Engineer: What is the target?

Analyst: It is GspS-beta, a pilot lipoprotein of the type II secretion system in Vibrionaceae, or possibly one domain of it. The site combines hydrophobic side chains from helices and strands with an acidic stretch along one helix.

Engineer: The target sequence is MSYLTYRAMIISSRLPQKIGALTLVQAKSDANNISLIFTKNKFVDMDSLVEQVAIEFCDEDETRYLLERGISYRIITLDSSNKVDSLNFISLNTCINDE

The starting binder, a nanobody numbered sequentially along its chain, is QVQLVESGGGSVQPGGSLRLSCVVSGYTFILSAVGWFRQVPGKGLEWVSGIKLKTSRTYYADSVKGRFTISQDNAKNTVYLQMNSLKPEDTAMYYCAARSKEVGFAFGYDYWGKGTQVTVSS

The two are predicted to dock like this:
């Protein structure tokens, strides 16, 4: 079992979980990505929210470590029809200069 | 239970300053972070700034970096947002929000105030 598959399984064991303006409904992994799939609890600007999350992921030890190892996070939100209504990415490149 | 109460909003001209306060009460020992968000009617909530309560580590949206300063006074259970060089685009309802220690993700602002209005106009 890959490390990313293991991480996604741990996260998934606690779902669904209301997390602020979003509800995490699914976590998935592939070779270099952790995908977090949410529904929205509030009308939120996802570009702004992902900016906030990226800044903290770049500063938090565990998430920073994964980003430095080439792991990316896909941040996905679904509308009421379970269709993707936003897609954002956080990678190590996100940590540079625009903070 | 946790309660957050904002104050300090008002009207100012461009280039002016305001200081917002967020008084946090109740079971404050469960909190890990306080943040400021803002919203213009008809648009989505936008993150402004955050502070980690244990370390005082601060974070800013790019749109406010260098103009806004977040800080805390632990003796008063209060978080401040000093807003300098205000622009018309800073006009919004400002909310403080808090994240519990049990939520491990940066997304997890679960406790919200009712907001304080900031209006920047000539």
């Amino acid at each position: 079992m890959s490390y990313l598959t293991y991480r996604a399984m741990i996260i998934s064991s606690r779902l669904p979980q209301k997390i602020g303006a979003l509800t995490l409904v699914q976590a998935k992994s592939d070779a270099n990505n952790i995908s977090l799939i949410f529904t929205k609890n509030k009308f939120v600007d996802m570009d702004s929210l992902v900016e906030q999350v990226a800044i903290e992921f770049c500063d938090e030890d565990e998430t920073r470590y994964l980003l430095e190892r080439g792991i990316s996070y896909r941040i996905i939100t679904l509308d009421s029809s379970n269709k993707v209504d936003s897609l954002n990415f956080i990678s190590l490149n996100t940590c540079i200069n625009d903070e | 239970q946790v309660q957050l109460v904002e104050s300090g909003g008002g009207s100012v001209q461009p280039g002016g300053s305001l200081r917002l306060s967020c008084v946090v009460s109740g079971y404050t020992f469960i909190l890990s972070a306080v943040g400021w968000f803002r919203q213009v009617p008809g648009k989505g909530l936008e993150w402004v700034s955050g502070i980690k309560l244990k370390t005082s580590r601060t974070y800013y949206a790019d749109s406010v970096k260098g103009r806004f300063t977040i800080s805390q006074d632990n003796a008063k259970n209060t978080v401040y947002l000093q807003m300098n060089s205000l622009k018309p685009e800073d006009t919004a309802m400002y909310y403080c929000a808090a994240r519990s220690k049990e939520v491990g993700f940066a997304f997890g602002y679960d406790y919200w105030g009712k907001g304080t209005q900031v209006t920047v106009s000539s």

How do they meet?

Analyst: The nanobody's CDR3 covers the hydrophobic surface, CDR2 faces target Glu56, Asp59 and Glu60, and the framework runs along the loop from target Lys42 to Asp45. All structures and binding effects here are computed, and none is measured.

Engineer: What does F107R do in CDR3?

Analyst: The calculation strongly disfavors it. Binder Phe107 sits among target Leu22, Phe38, Leu49, Val53 and Ile75, whereas arginine yields no reliable pose. Burying a charge in that oily pocket is probably too costly.

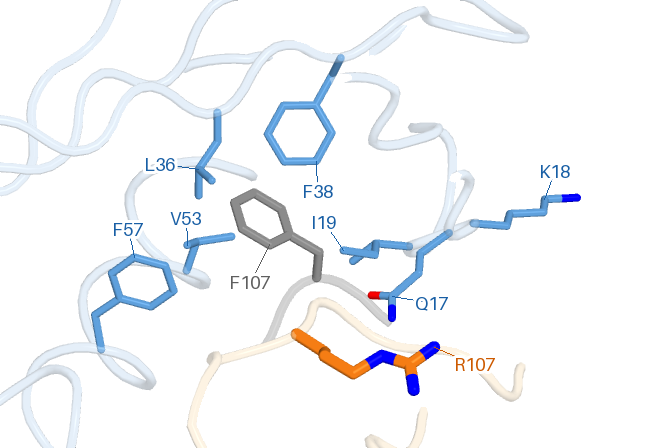
F107R near target Leu36, Phe38 and Val53, with the old side chain gray, the new one orange and target residues blue. Dashes in these pictures mark polar contacts in a single prediction; the description keeps to bonds found in a majority of the models.

Engineer: And G108W, next door?

Analyst: It ranks far lower than the incumbent, our best design so far. Binder Gly108 only grazes target Ile19 and Gly20. Tryptophan reaches Leu15, Gln17, Ile19 and Leu24 and hydrogen-bonds to Gln17, but the nanobody shifts. Binder Leu45 leaves target Val44, and binder Lys52 loses its salt bridge to target Glu56, so local gains seem to cost contacts elsewhere.

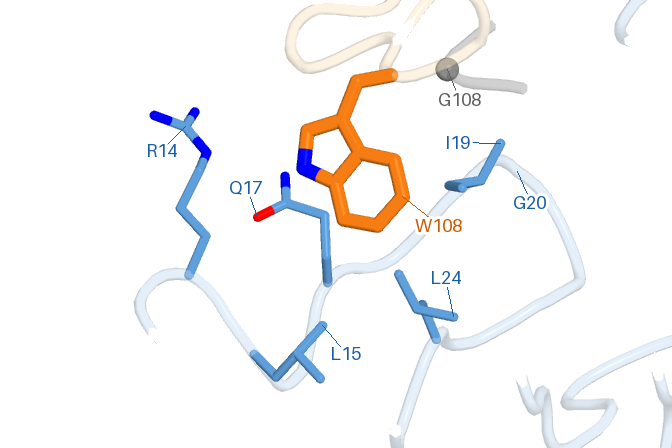
G108W with target Leu15, Gln17, Ile19 and Leu24.

Engineer: What about the more flexible G108M?

Analyst: It is predicted to bind much more weakly. Methionine lies against target Ile19 and Leu24, yet the same Val44 contact and Glu56 salt bridge disappear, and binder Tyr59 also comes off Glu56. A new salt bridge from binder Arg99 to target Glu60 apparently does not compensate.

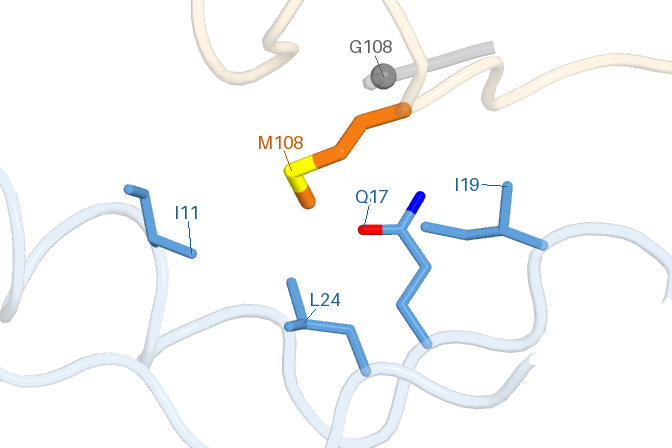
G108M with target Ile19 and Leu24, the old binder laid onto the new pose.

Engineer: How does Y109K fare, further along CDR3?

Analyst: By the model, it is far less likely to bind. Binder Tyr109 only brushes target Gly20, Ala21, Gln52 and Glu56, yet lysine leaves no dependable pose. Such light contacts do not explain the loss, though the ring may support the loop's shape.

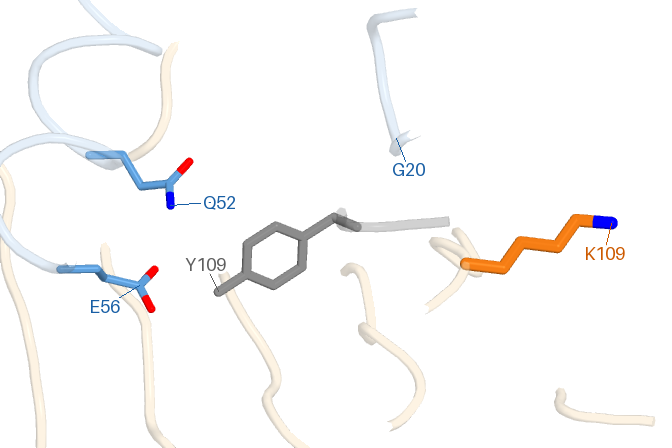
Y109K laid onto the earlier pose, with target Gly20, Gln52 and Glu56.

Engineer: What happens with F107I?

Analyst: It ranks lower. Isoleucine keeps target Phe38 and Val53 but misses Leu22, Leu49 and Ile75. The backbone hydrogen bond to target Gln52 passes from binder Ala106 to Ile107. Branching close to the backbone may limit its reach into the pocket.

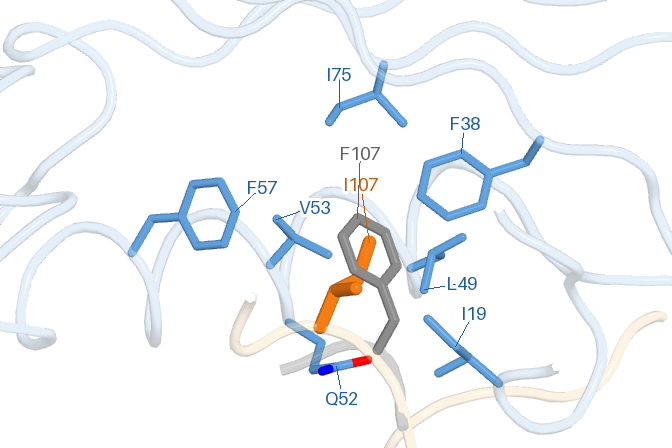
F107I with target Phe38, Leu49, Gln52, Val53 and Ile75.

Engineer: And G108T?

Analyst: This substitution is predicted to weaken binding. Threonine rests on target Ile19, which glycine hardly reaches, but binder Leu45 loses target Val44, and binder Lys52 and Tyr59 lose Glu56. Even a modest side chain seems to disturb the wider fit.

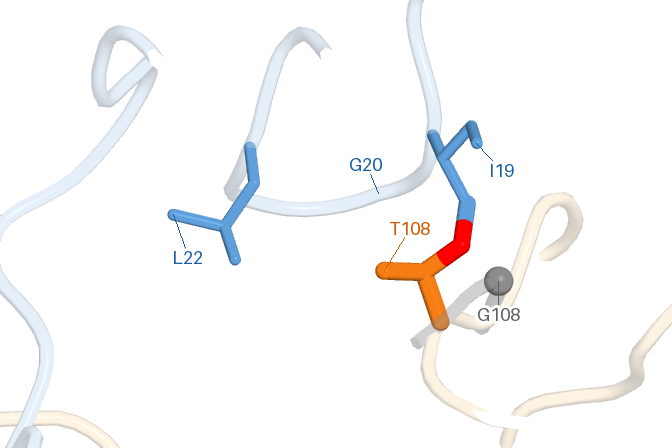
G108T with target Ile19, Gly20 and Leu22.

Engineer: How does the neutral, polar F107N do?

Analyst: It is heavily disfavored by the calculation. The phenylalanine's hydrophobic contacts give way to an uncertain pose. An amide needs hydrogen-bond partners that the pocket's side chains cannot offer, which suggests that polarity is a problem even without charge.

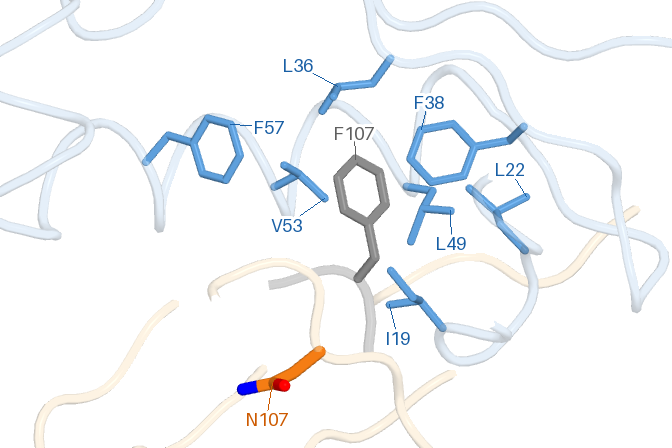
F107N laid onto the earlier pose, with target Leu22, Phe38, Leu49 and Val53.

Engineer: What does A106G do, also in CDR3?

Analyst: It is predicted to bind more weakly. Glycine keeps the backbone hydrogen bond to target Gln52 but lacks the methyl group that touches Val53 and Glu56. That small piece of packing appears useful, and glycine may also loosen the loop.

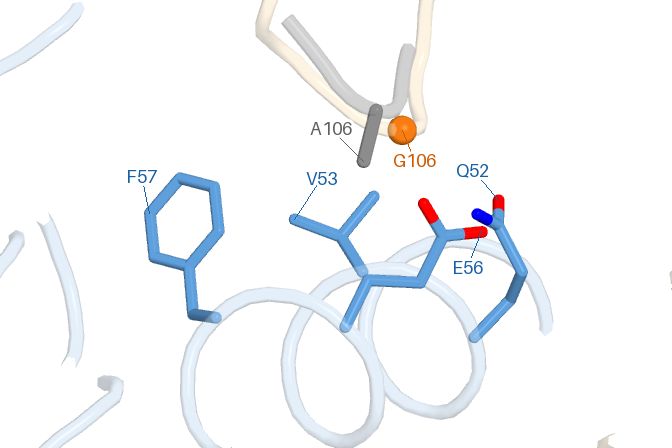
A106G with target Gln52, Val53 and Glu56.

Engineer: And F107V?

Analyst: It ranks much lower. Valine meets target Phe38, Val53 and Phe57 but gives up Leu22, Leu49 and Ile75, while binder Ala106 slips off Val53. Branched like isoleucine and shorter still, it probably underfills the pocket.

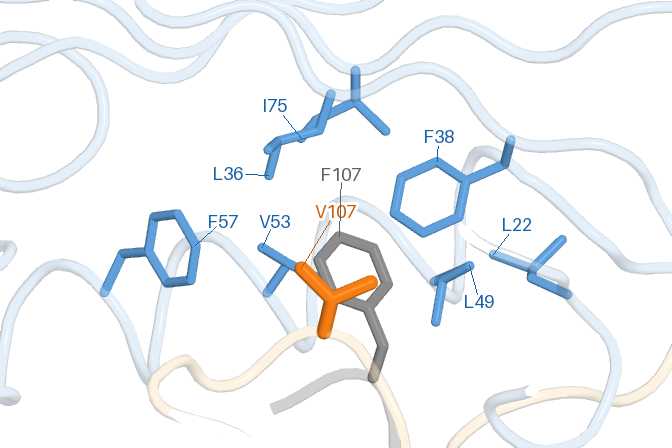
F107V with target Leu22, Phe38, Val53 and Phe57.

Engineer: What comes of G108L?

Analyst: The calculation disfavors it by a wide margin. Leucine adds packing against target Ile19 and Leu24, but the pose moves. Binder Lys52 trades target Glu56 for Asp59, and binder Leu45 trades target Val44 for Gly20. The added bulk seems to reseat the nanobody.

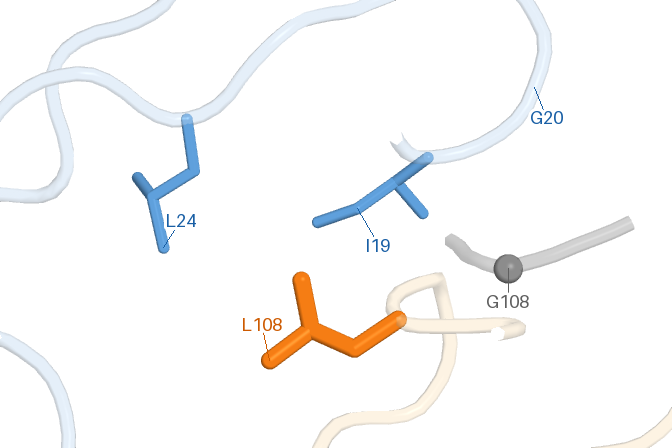
G108L with target Ile19, Gly20 and Leu24.

Engineer: What about the hydrophobic Y109L?

Analyst: Binding is predicted to weaken sharply. In place of tyrosine's glancing contacts around target Gly20 and Gln52, the model finds no settled pose. Hydrophobicity alone does not seem to replace what the ring provides.

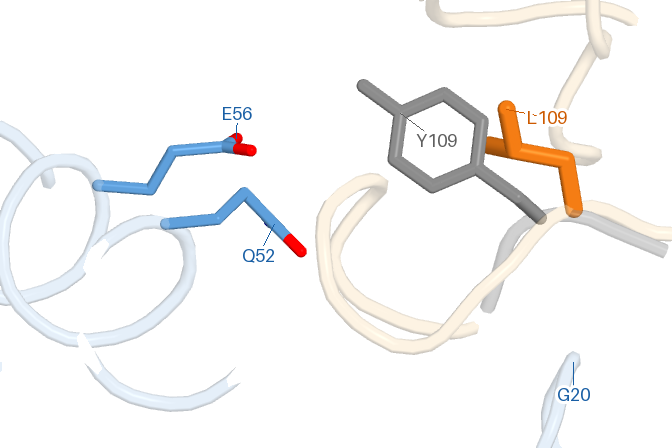
Y109L laid onto the earlier pose, with target Gly20, Gln52 and Glu56.

Engineer: Turning to CDR2, how does Y59T fare?

Analyst: It is much less likely to bind, by the model. Binder Tyr59 lies across target Ile55, Glu56 and Asp59 and hydrogen-bonds to that aspartate. With threonine, the placement becomes unreliable. It keeps a hydroxyl but presumably lacks the ring's reach and surface.

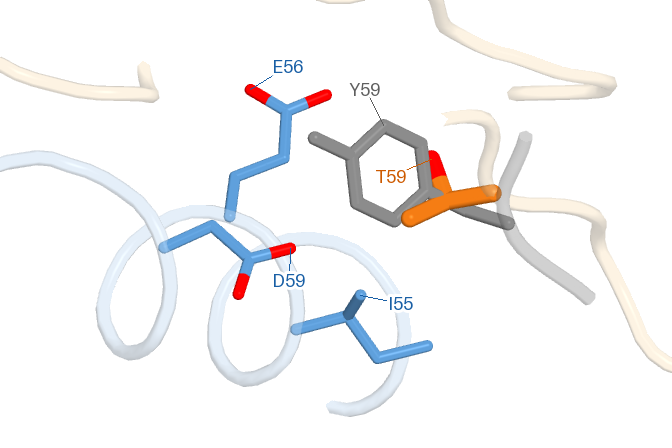
Y59T with target Ile55, Glu56 and Asp59.

Engineer: And G108A, which adds just a methyl group?

Analyst: It ranks far below the incumbent. Alanine gains packing on target Ile19, but the familiar contacts with target Val44 and Glu56 go. Since the larger threonine costs less, size alone cannot explain this. The loop may need a backbone conformation that glycine adopts most easily.

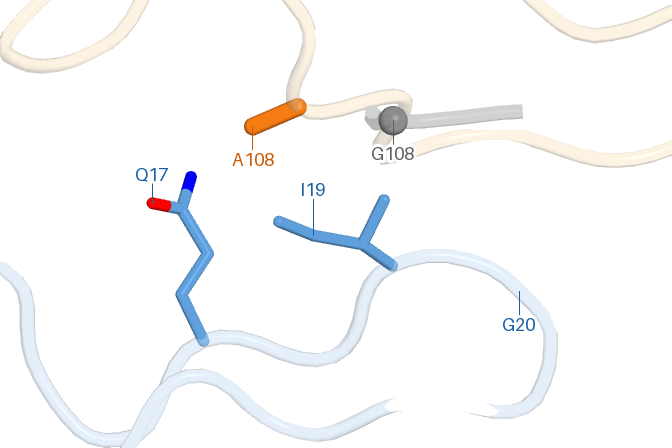
G108A with target Gln17, Ile19 and Gly20.

Engineer: What does Y59P do?

Analyst: It is predicted to bind far more weakly. Proline cannot reproduce tyrosine's broad packing or its hydrogen bond to target Asp59, and no trustworthy pose emerges. It may also distort the binder's strand.

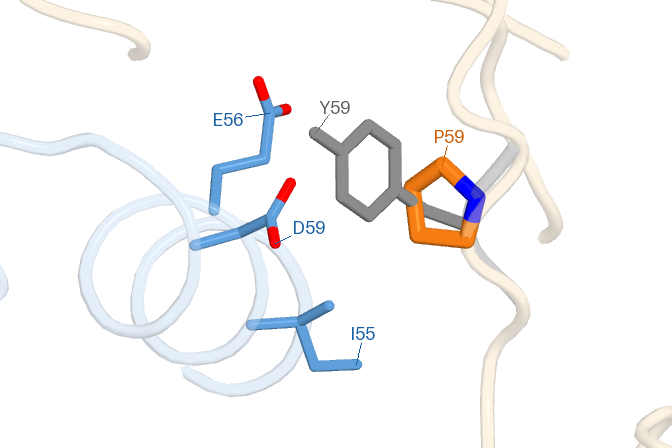
Y59P laid onto the earlier pose, with target Ile55, Glu56 and Asp59.

Engineer: How about G108K?

Analyst: The calculation strongly disfavors it, and the model cannot place the nanobody with confidence. Where glycine skims target Ile19 and Gly20, lysine brings a long, charged chain and probably restricts the backbone as well.

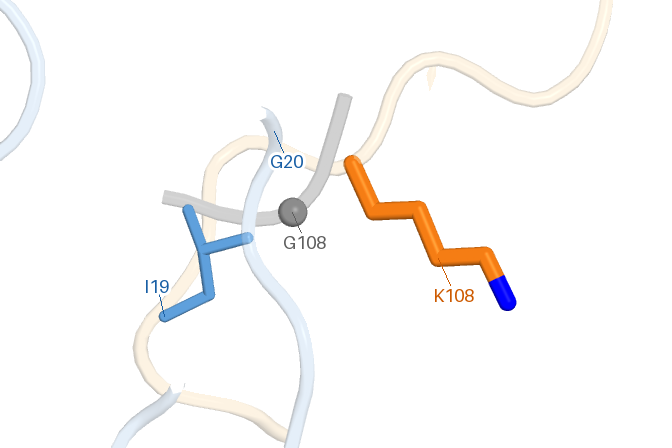
G108K with target Ile19 and Gly20.

Engineer: What happens with V103D, earlier in CDR3?

Analyst: It is predicted to strengthen binding and becomes the incumbent. Binder Val103 scarcely meets target Ile19, and aspartate has no consistent partner at this step. Binder Phe105 even loses target Ile11, and binder Phe107 loses target Leu49. The contacts do not explain the gain, although an exposed position may suit a charged group.

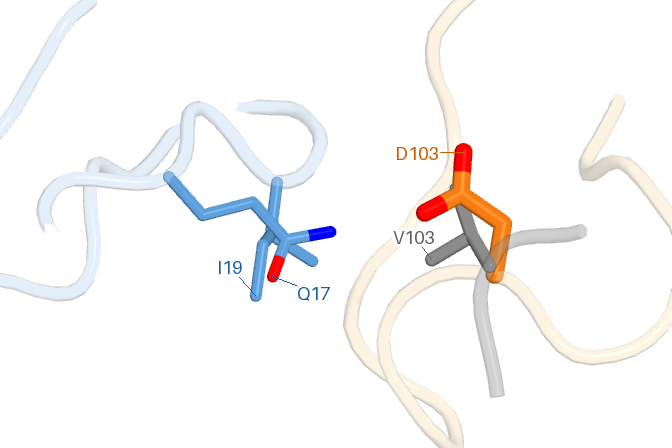
V103D with target Gln17 and Ile19.

Engineer: With Asp103 carried forward, what does Y109R do?

Analyst: It ranks far lower. Tyrosine's light contacts with target Gly20, Ala21, Gln52 and Glu56 again give way to an unresolved pose. Arginine might in principle pair with Glu56, but this result, like those for lysine and leucine, points to a structural role for the tyrosine.

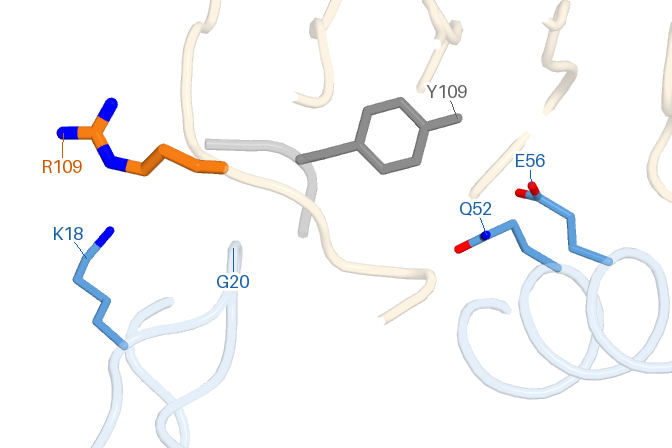
Y109R laid onto the earlier pose, with target Lys18, Gly20, Gln52 and Glu56.

Engineer: And F107L on the same incumbent?

Analyst: It is favored by the calculation and is kept. Leucine gives up target Ile75 but holds Phe38, Val53 and Leu22, the last of which isoleucine and valine miss. Branching further from the backbone may allow that reach.

The framework adjusts too. Binder Phe37 meets target Leu49, and binder Gln39 hydrogen-bonds to the backbone of target Phe43. These gains may outweigh the lost packing on target Lys42 and Ser48, and the approach of binder Glu46 to the like-charged target Asp45.

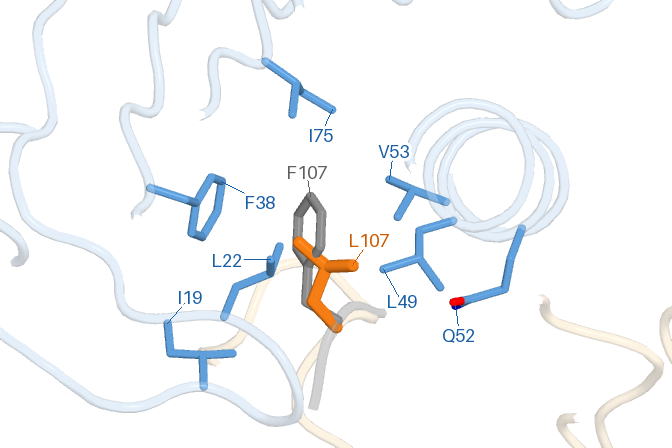
F107L with target Leu22, Phe38, Val53 and Ile75.

Engineer: Which design comes out best overall?

Analyst: It is V103D+F107L, with the sequence QVQLVESGGGSVQPGGSLRLSCVVSGYTFILSAVGWFRQVPGKGLEWVSGIKLKTSRTYYADSVKGRFTISQDNAKNTVYLQMNSLKPEDTAMYYCAARSKEDGFALGYDYWGKGTQVTVSS

It ranks far higher than the start and has a confidently predicted interface. Here binder Asp103 forms a salt bridge with target Arg14, a possible benefit that is not evident when the substitution first appears.

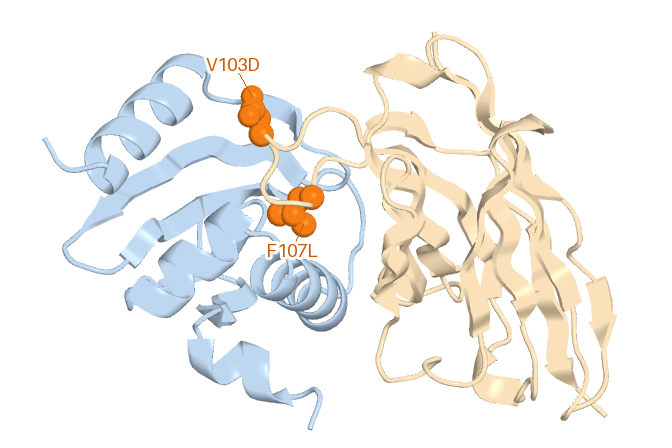
The whole final complex, with the target pale blue, the binder pale orange and the V103D+F107L side chains as orange spheres.

Engineer: So what does this target want from a binder?

Analyst: The predictions favor a hydrophobic side chain at binder position 107 that reaches target Leu22, Phe38 and Val53, with leucine preferred and phenylalanine next. Around it they favor the methyl of Ala106, glycine at 108, tyrosine at 109 and aspartate over valine at 103. In CDR2, they favor Tyr59 for its packing and hydrogen bond along the target helix.

Other modelled contacts remain untested by substitution. Binder Lys52, Arg57 and Arg99 pair with the acidic helix, Phe105 covers target Ile11, Leu36 and Phe57, and framework Leu45 and Trp47 hydrogen-bond through the backbone.

The predictions argue against polar, charged or beta-branched residues at 107, and against replacing either tyrosine with the non-aromatic residues tried. They also disfavor every side chain tried at 108, where any extra local packing comes with lost contacts elsewhere.